# Mutating an antibody against a SUI1 domain-containing protein

The target is a SUI1 domain-containing protein from Verrucomicrobiota: MNENPFDKLDPSSLPPGPPPKPVVPAAKAKPKLGKIILQYERAGRGGKEVTILKGLWLESQENRMREALLKEMKRALGTGGALEAREIVLQGDRRETAKAWLLKEGFTTNL

The starting Fv, with heavy (HC) and light (LC) chains each numbered sequentially: VH: QVQLVQSGAEVKKPGASVKVSCKASGYTFTSHMIHWVRQAPGQGLEWIGYIGPSDGDAYYNQKFKNRVTMTRDTSTSTAYMELSRLRSEDTAVYYCARDMSPDNYVILAFDIWGQGTTLTVSS VL: DIQMTQSPSSLSASVGDRVTITCKASQSDIDFDDYEVNWYQQKPGKAPKLLIYANDELASGVPSRFSGSGSGTDFTLTISPVQAEDFATYYCQQYDELPLTFGAGTKLELK

The two are predicted to dock like this:
Amino acid sequence: MNENPFDKLDPSSLPPGPPPKPVVPAAKAKPKLGKIILQYERAGRGGKEVTILKGLWLESQENRMREALLKEMKRALGTGGALEAREIVLQGDRRETAKAWLLKEGFTTNL
Amino acid sequence: QVQLVQSGAEVKKPGASVKVSCKASGYTFTSHMIHWVRQAPGQGLEWIGYIGPSDGDAYYNQKFKNRVTMTRDTSTSTAYMELSRLRSEDTAVYYCARDMSPDNYVILAFDIWGQGTTLTVSS
Amino acid sequence: DIQMTQSPSSLSASVGDRVTITCKASQSDIDFDDYEVNWYQQKPGKAPKLLIYANDELASGVPSRFSGSGSGTDFTLTISPVQAEDFATYYCQQYDELPLTFGAGTKLELK
């Protein structure tokens, strides 16, 4: 006597199932790291394109933190760059990739 | 207990300099910026600048840029502010204050204040 | 520089009252900032004490009768109910750009 094949179905293999849970009212959001202003520049740099990072976070940190951010961004974006005073200058037009990386890290941006 | 203890009151003549100390205790000195704020008699609060205690990087309000120097000594957990070419309008209480934000955040709120150092500049 | 306009400059209240102090930031050259402020209490001969940071976060040990709110360039500190120890001067402080600037203060006096 053949067993009913449906009796052997694992309930966990059924179509995706329960309705979404109600969203619990949000806990207070984590503190933001701060805002980074991204600016494209070509004129005045020998015709080279650069992406400048500036703003309050960069102005209000110790230099070691600015250097750490530069190092992380150069590694993550695969690009050259340097500090100029309290600003980061990245080689090329990196506005979109820098924005995406900065947002993922917890910064906000102007773009 | 976290505290900032400042040096005592100063009386100076115009043209002199003053150096105020701010000794921190009860927390990791190099993890928080130290800001300096002054208050002239009967007046509000005026921000002078900050020093990063780890690398000594400082930022000065442009109003004071050519007259103020901030330093620190990490071995004694002490911040210093020196104001030169004193004028009578520099008469004020000078406060050091700890930035509450840890290294990675921007809050720029002062959760711990020194008791204040009164500076009187008079002929 | 951002100017912080605080009002009123003084007010009288009785114990048990609800008090509201306002602070308005001048516009900066950066068009899209949501401004944030901190609030301090100062009693005569004493250093300021942090009450509220990031518009609406109570500082450690601050009673819940203090609350902050605001958005854009307009901010409020509310004390409800006022207690005897609350007669003091209150300052707002912006931290959206350097130099950091404070409001001129609001003196809360016993009626």

All structures and binding effects described here are computed, not measured in a laboratory.

1. What does HC D103G do to the starting antibody, our first parent? Prediction: binding is about the same, so the parent stays. In CDR-H3, Asp103 forms a salt bridge with target Arg64 and rests against Met65, but lies near the negatively charged Glu62. Glycine only grazes target Gln61 and Met65, so relief from repulsion may offset the lost attraction.

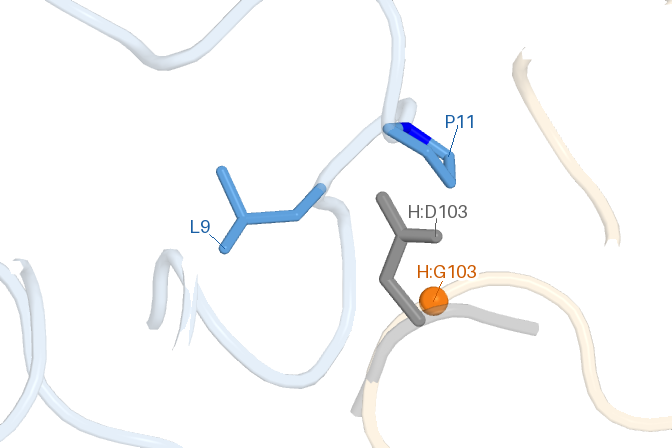
HC D103G near target Leu9 and Pro11, with the parent overlaid on the new pose (old residue gray, new orange, target blue). Here and below, any dashes link polar atoms that lie close in one sampled model; the text goes by what most predictions agree on, which may be fewer bonds.

2. What if HC D103G is paired with LC D33N? Prediction: this variant binds more tightly and becomes the parent. Gly103 again gives up the aspartate's interactions, while HC Ser54 gains a hydrogen bond to target Glu62 and stops packing against Arg64. LC position 33, in CDR-L1, makes no lasting contact before or after, so the contacts leave its role unexplained.

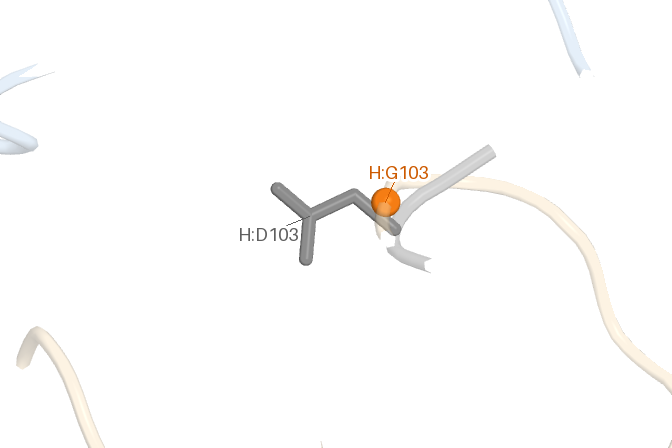
HC D103G, with the parent overlaid on the new pose and no target residue near enough to draw.

3. How does LC L98Y fare in CDR-L3? Prediction: it binds more weakly than the parent. Tyrosine keeps leucine's contacts with target Leu56 and Glu59 and adds a hydrogen bond to Ser60. However, the pose shifts: HC Met33 loses its packing against target Gln61 and Glu62, as does HC Leu108 against target Ser60. Accommodating the ring may cost more than the bond repays.

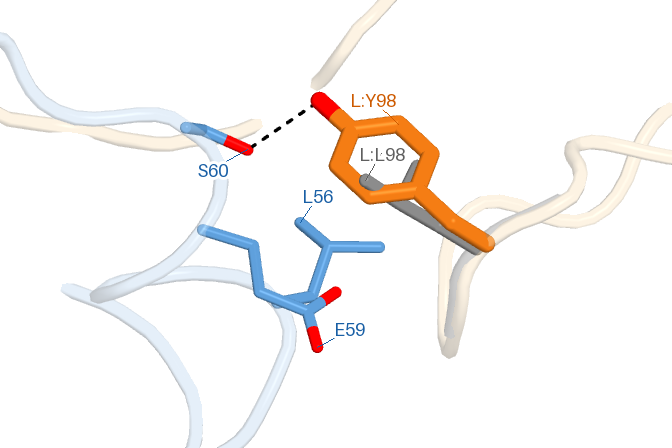
LC L98Y beside target Leu56, Glu59 and Ser60, with the parent overlaid on the new pose.

4. What follows from combining HC G52S, LC D31Y and LC D96E? Prediction: the antibody binds far more weakly. In the parent, HC Gly52 brushes target Glu62, LC Asp31 has no stable contact, and LC Asp96 forms a salt bridge with target Lys35. Serine might crowd CDR-H2, or the longer glutamate might misplace the bridge, but no reliable pose emerges to show the cause.

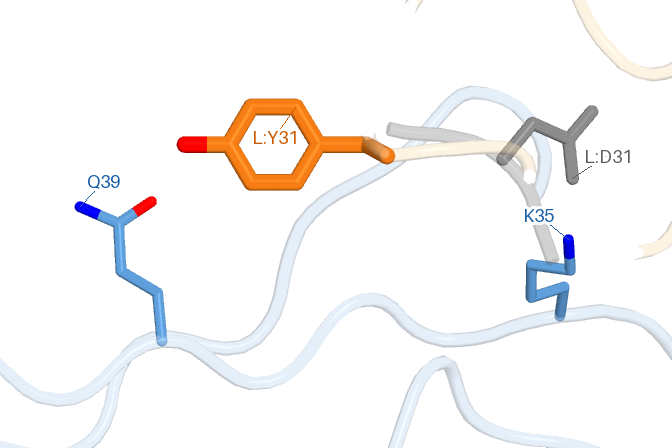
LC D31Y with target Lys35 and Gln39.

5. How do HC D57T, HC Y59I and LC F32E act together? Prediction: this variant binds much more weakly, and its placement is uncertain. It removes the Asp57 charge that pairs with target Arg66 and Arg86, the Tyr59 ring lying against target Arg86, and the Phe32 ring touching target Asn110. Any of these losses could matter.

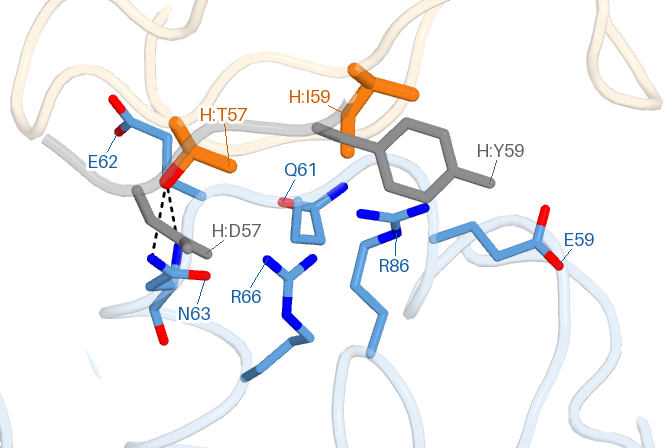
HC D57T and Y59I among target residues including Arg66 and Arg86.

6. What about HC A58D alone, in CDR-H2? Prediction: the variant binds far more weakly, with no dependable pose. An acid near target Arg86 looks attractive, but Ala58 hydrogen-bonds to that arginine through its backbone. Another negative charge beside HC Asp55 and Asp57 may distort the loop that presents this backbone.

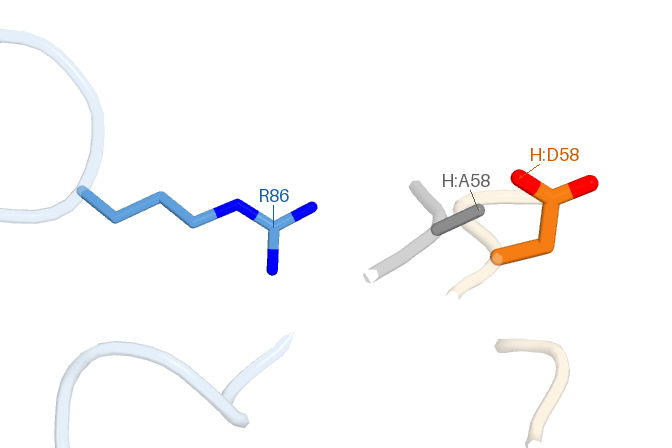
HC A58D beside target Arg86.

7. Does LC D56Q with LC E97Y change binding? Prediction: the double mutant binds much more weakly and cannot be placed with confidence. In the parent, Asp56 in CDR-L2 has no consistent target contact, and Glu97 in CDR-L3 only skims target Leu56. These sparse contacts do not explain the loss.

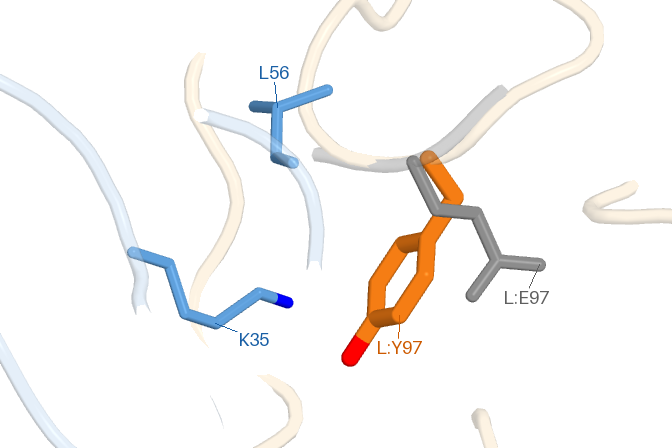
LC E97Y near target Lys35 and Leu56, with the variant overlaid on the parent's pose.

8. What happens with HC N104D and LC L98F? Prediction: it binds far more weakly, leaving no trustworthy pose. The parent's Asn104 touches target Met65 and makes backbone hydrogen bonds to Trp57 and Gln61, while its Leu98 meets target Leu56 and Glu59. A charge beside nonpolar residues could be costly, as could a bulkier ring in CDR-L3.

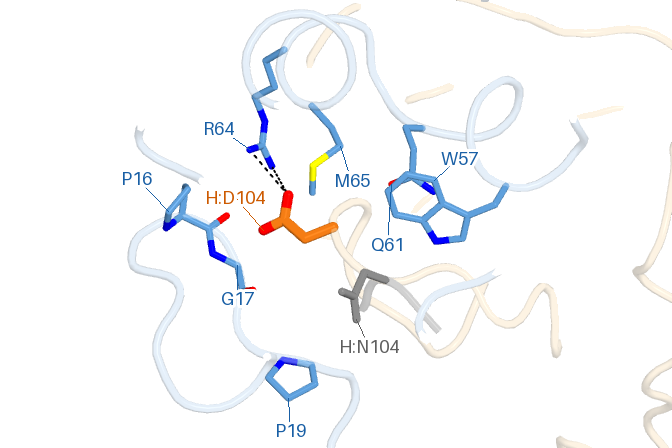
HC N104D among target residues including Trp57, Gln61 and Met65.

9. Where do HC P53N and HC N104S lead? Prediction: the variant binds more weakly. Position 53 still just brushes target Glu62. Ser104 retains the contact with target Met65 but loses the backbone bonds. As the pose moves, neighboring CDR-H3 residues gain contacts, but HC Tyr50 loses hydrogen bonds to target Glu59 and Arg86, apparently a poor exchange.

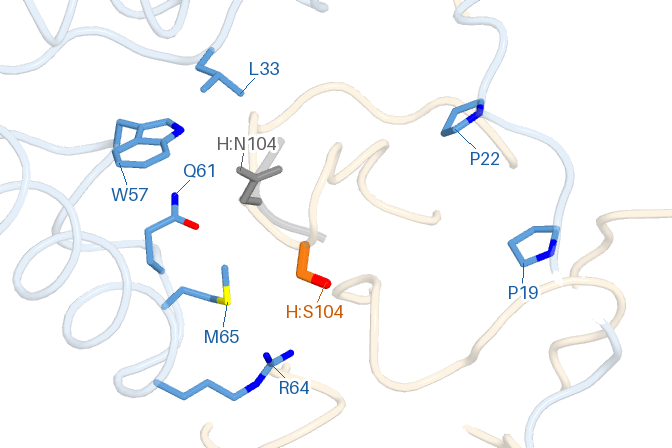
HC N104S with target residues including Trp57, Gln61 and Met65.

10. What is the effect of HC M33Y, HC Y59H and LC L98H? Prediction: this combination binds more weakly. Tyr33 hydrogen-bonds to the backbone of target Glu62 but lacks methionine's packing against Gln61. His59 trades packing for a hydrogen bond with target Arg86, and His98 keeps target Leu56 but loses Glu59. The shifted pose also breaks the bonds from HC Tyr50 to target Glu59 and Arg86, which the new contacts seemingly cannot offset.

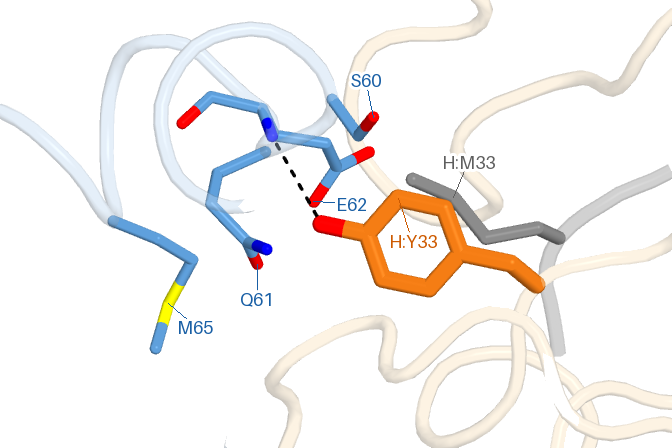
HC M33Y near target Ser60, Gln61, Glu62 and Met65.

11. How does the antibody respond to HC Y50H and HC S54D? Prediction: it binds more weakly. The shorter His50 still touches target Ser60 but lacks tyrosine's hydrogen bonds to Arg86 and the Glu59 and Gln61 backbone. Asp54 gains a salt bridge with target Arg64, yet replaces serine's side-chain bond to target Glu62 with a like-charge encounter. Either mutation could be responsible.

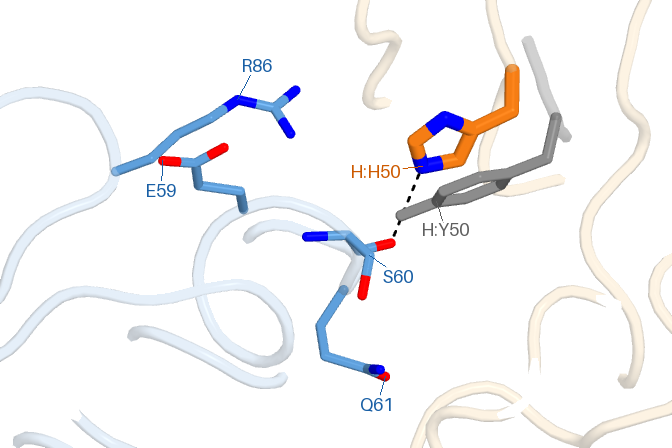
HC Y50H beside target Glu59, Ser60, Gln61 and Arg86.

12. What does LC D31Y do by itself? Prediction: it binds more tightly, making it the new parent. Where aspartate has no steady partner, tyrosine settles against target Ile37 and Asn110, probably extending the surface buried by CDR-L1. The loss in variant 4 therefore likely involves the accompanying mutations.

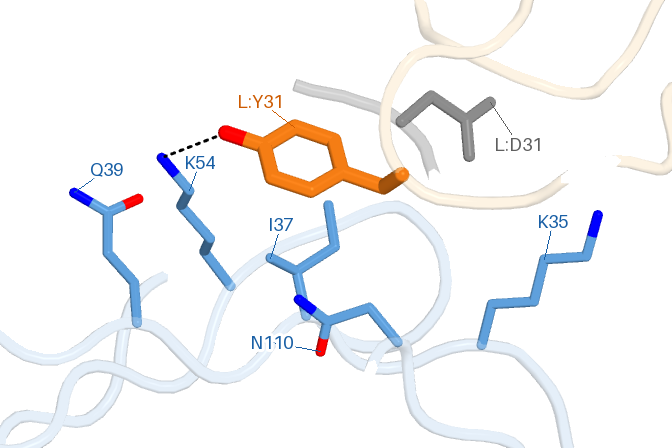
LC D31Y with target Lys35, Ile37, Gln39, Lys54 and Asn110.

13. What comes of adding HC A58P, HC N104L and LC V37L? Prediction: the variant binds more tightly and is carried forward. Pro58 preserves the backbone bond to target Arg86 and may stiffen its loop. Leu104 keeps target Met65 and the bond to Trp57, loses the bond to Gln61, and reaches Phe6, a plausible hydrophobic match. LC position 37 makes no stable target contact either way, and some CDR-H2 hydrogen bonds disappear. No single mutation can take the credit.

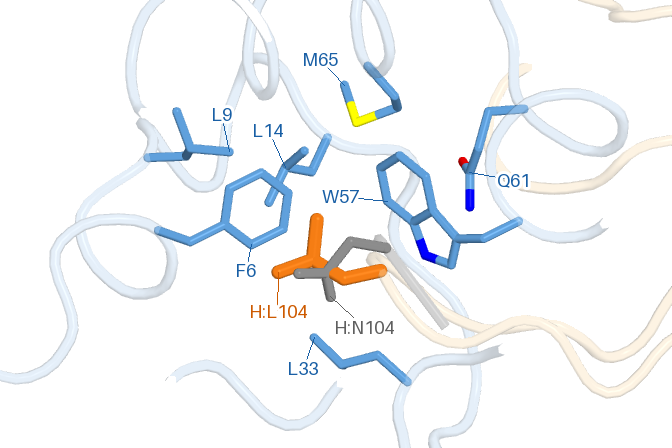
HC N104L among target residues including Phe6, Trp57 and Met65.

14. How does HC M33K play out in CDR-H1? Prediction: it binds more weakly, so the parent stands. Lysine hydrogen-bonds to the backbone of target Ser60 but forfeits methionine's packing against Gln61 and Glu62, forming no salt bridge with the latter. HC Val106 and Leu108 also lose target Ser60. The lost packing seems to outweigh even a new bridge from LC Glu36 to target Lys35.

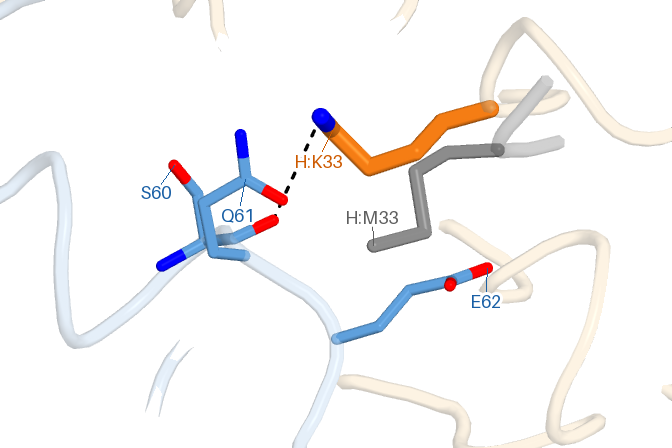
HC M33K beside target Ser60, Gln61 and Glu62.

Variant 13 is the best overall, carrying HC A58P, D103G and N104L with LC D31Y, D33N and V37L. Its interface is confidently modelled, and it is predicted to bind far more tightly than the starting antibody: VH: QVQLVQSGAEVKKPGASVKVSCKASGYTFTSHMIHWVRQAPGQGLEWIGYIGPSDGDPYYNQKFKNRVTMTRDTSTSTAYMELSRLRSEDTAVYYCARDMSPGLYVILAFDIWGQGTTLTVSS VL: DIQMTQSPSSLSASVGDRVTITCKASQSDIYFNDYELNWYQQKPGKAPKLLIYANDELASGVPSRFSGSGSGTDFTLTISPVQAEDFATYYCQQYDELPLTFGAGTKLELK

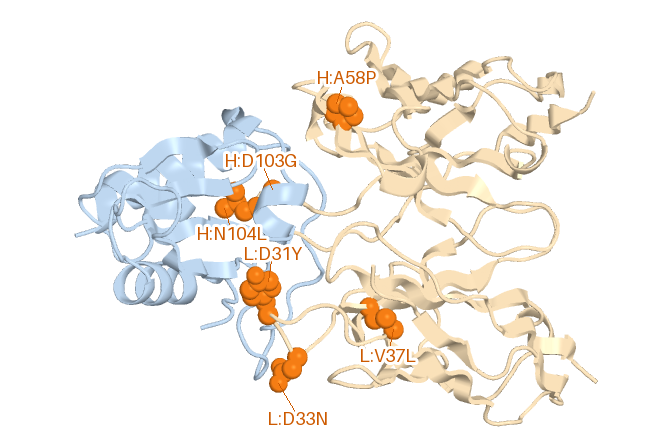
The final complex, with the target pale blue, the antibody pale orange and mutated side chains as orange spheres.

For this target, the predictions favor a polar CDR-H2: HC Tyr50 and Ser54 for hydrogen bonds, acidic HC Asp57 facing target Arg66 and Arg86, and alanine or proline at HC 58. Elsewhere they favor packing, with HC Met33 against target Gln61 and Glu62, HC Leu104 against target Phe6 and Met65, and aliphatic HC Val106, HC Leu108 and LC Leu98 around target Leu56. Aromatic LC Tyr31 and Phe32 suit target Ile37 and Asn110, while acidic LC Asp96 complements target Lys35.

They disfavor lysine at HC 33, aspartate at HC 58 and tyrosine at LC 98. Other rings at LC 98, and aspartate or serine at HC 104, are suspect too, though seen only in combinations. Above all, they discourage gaining a hydrogen bond at the expense of established packing.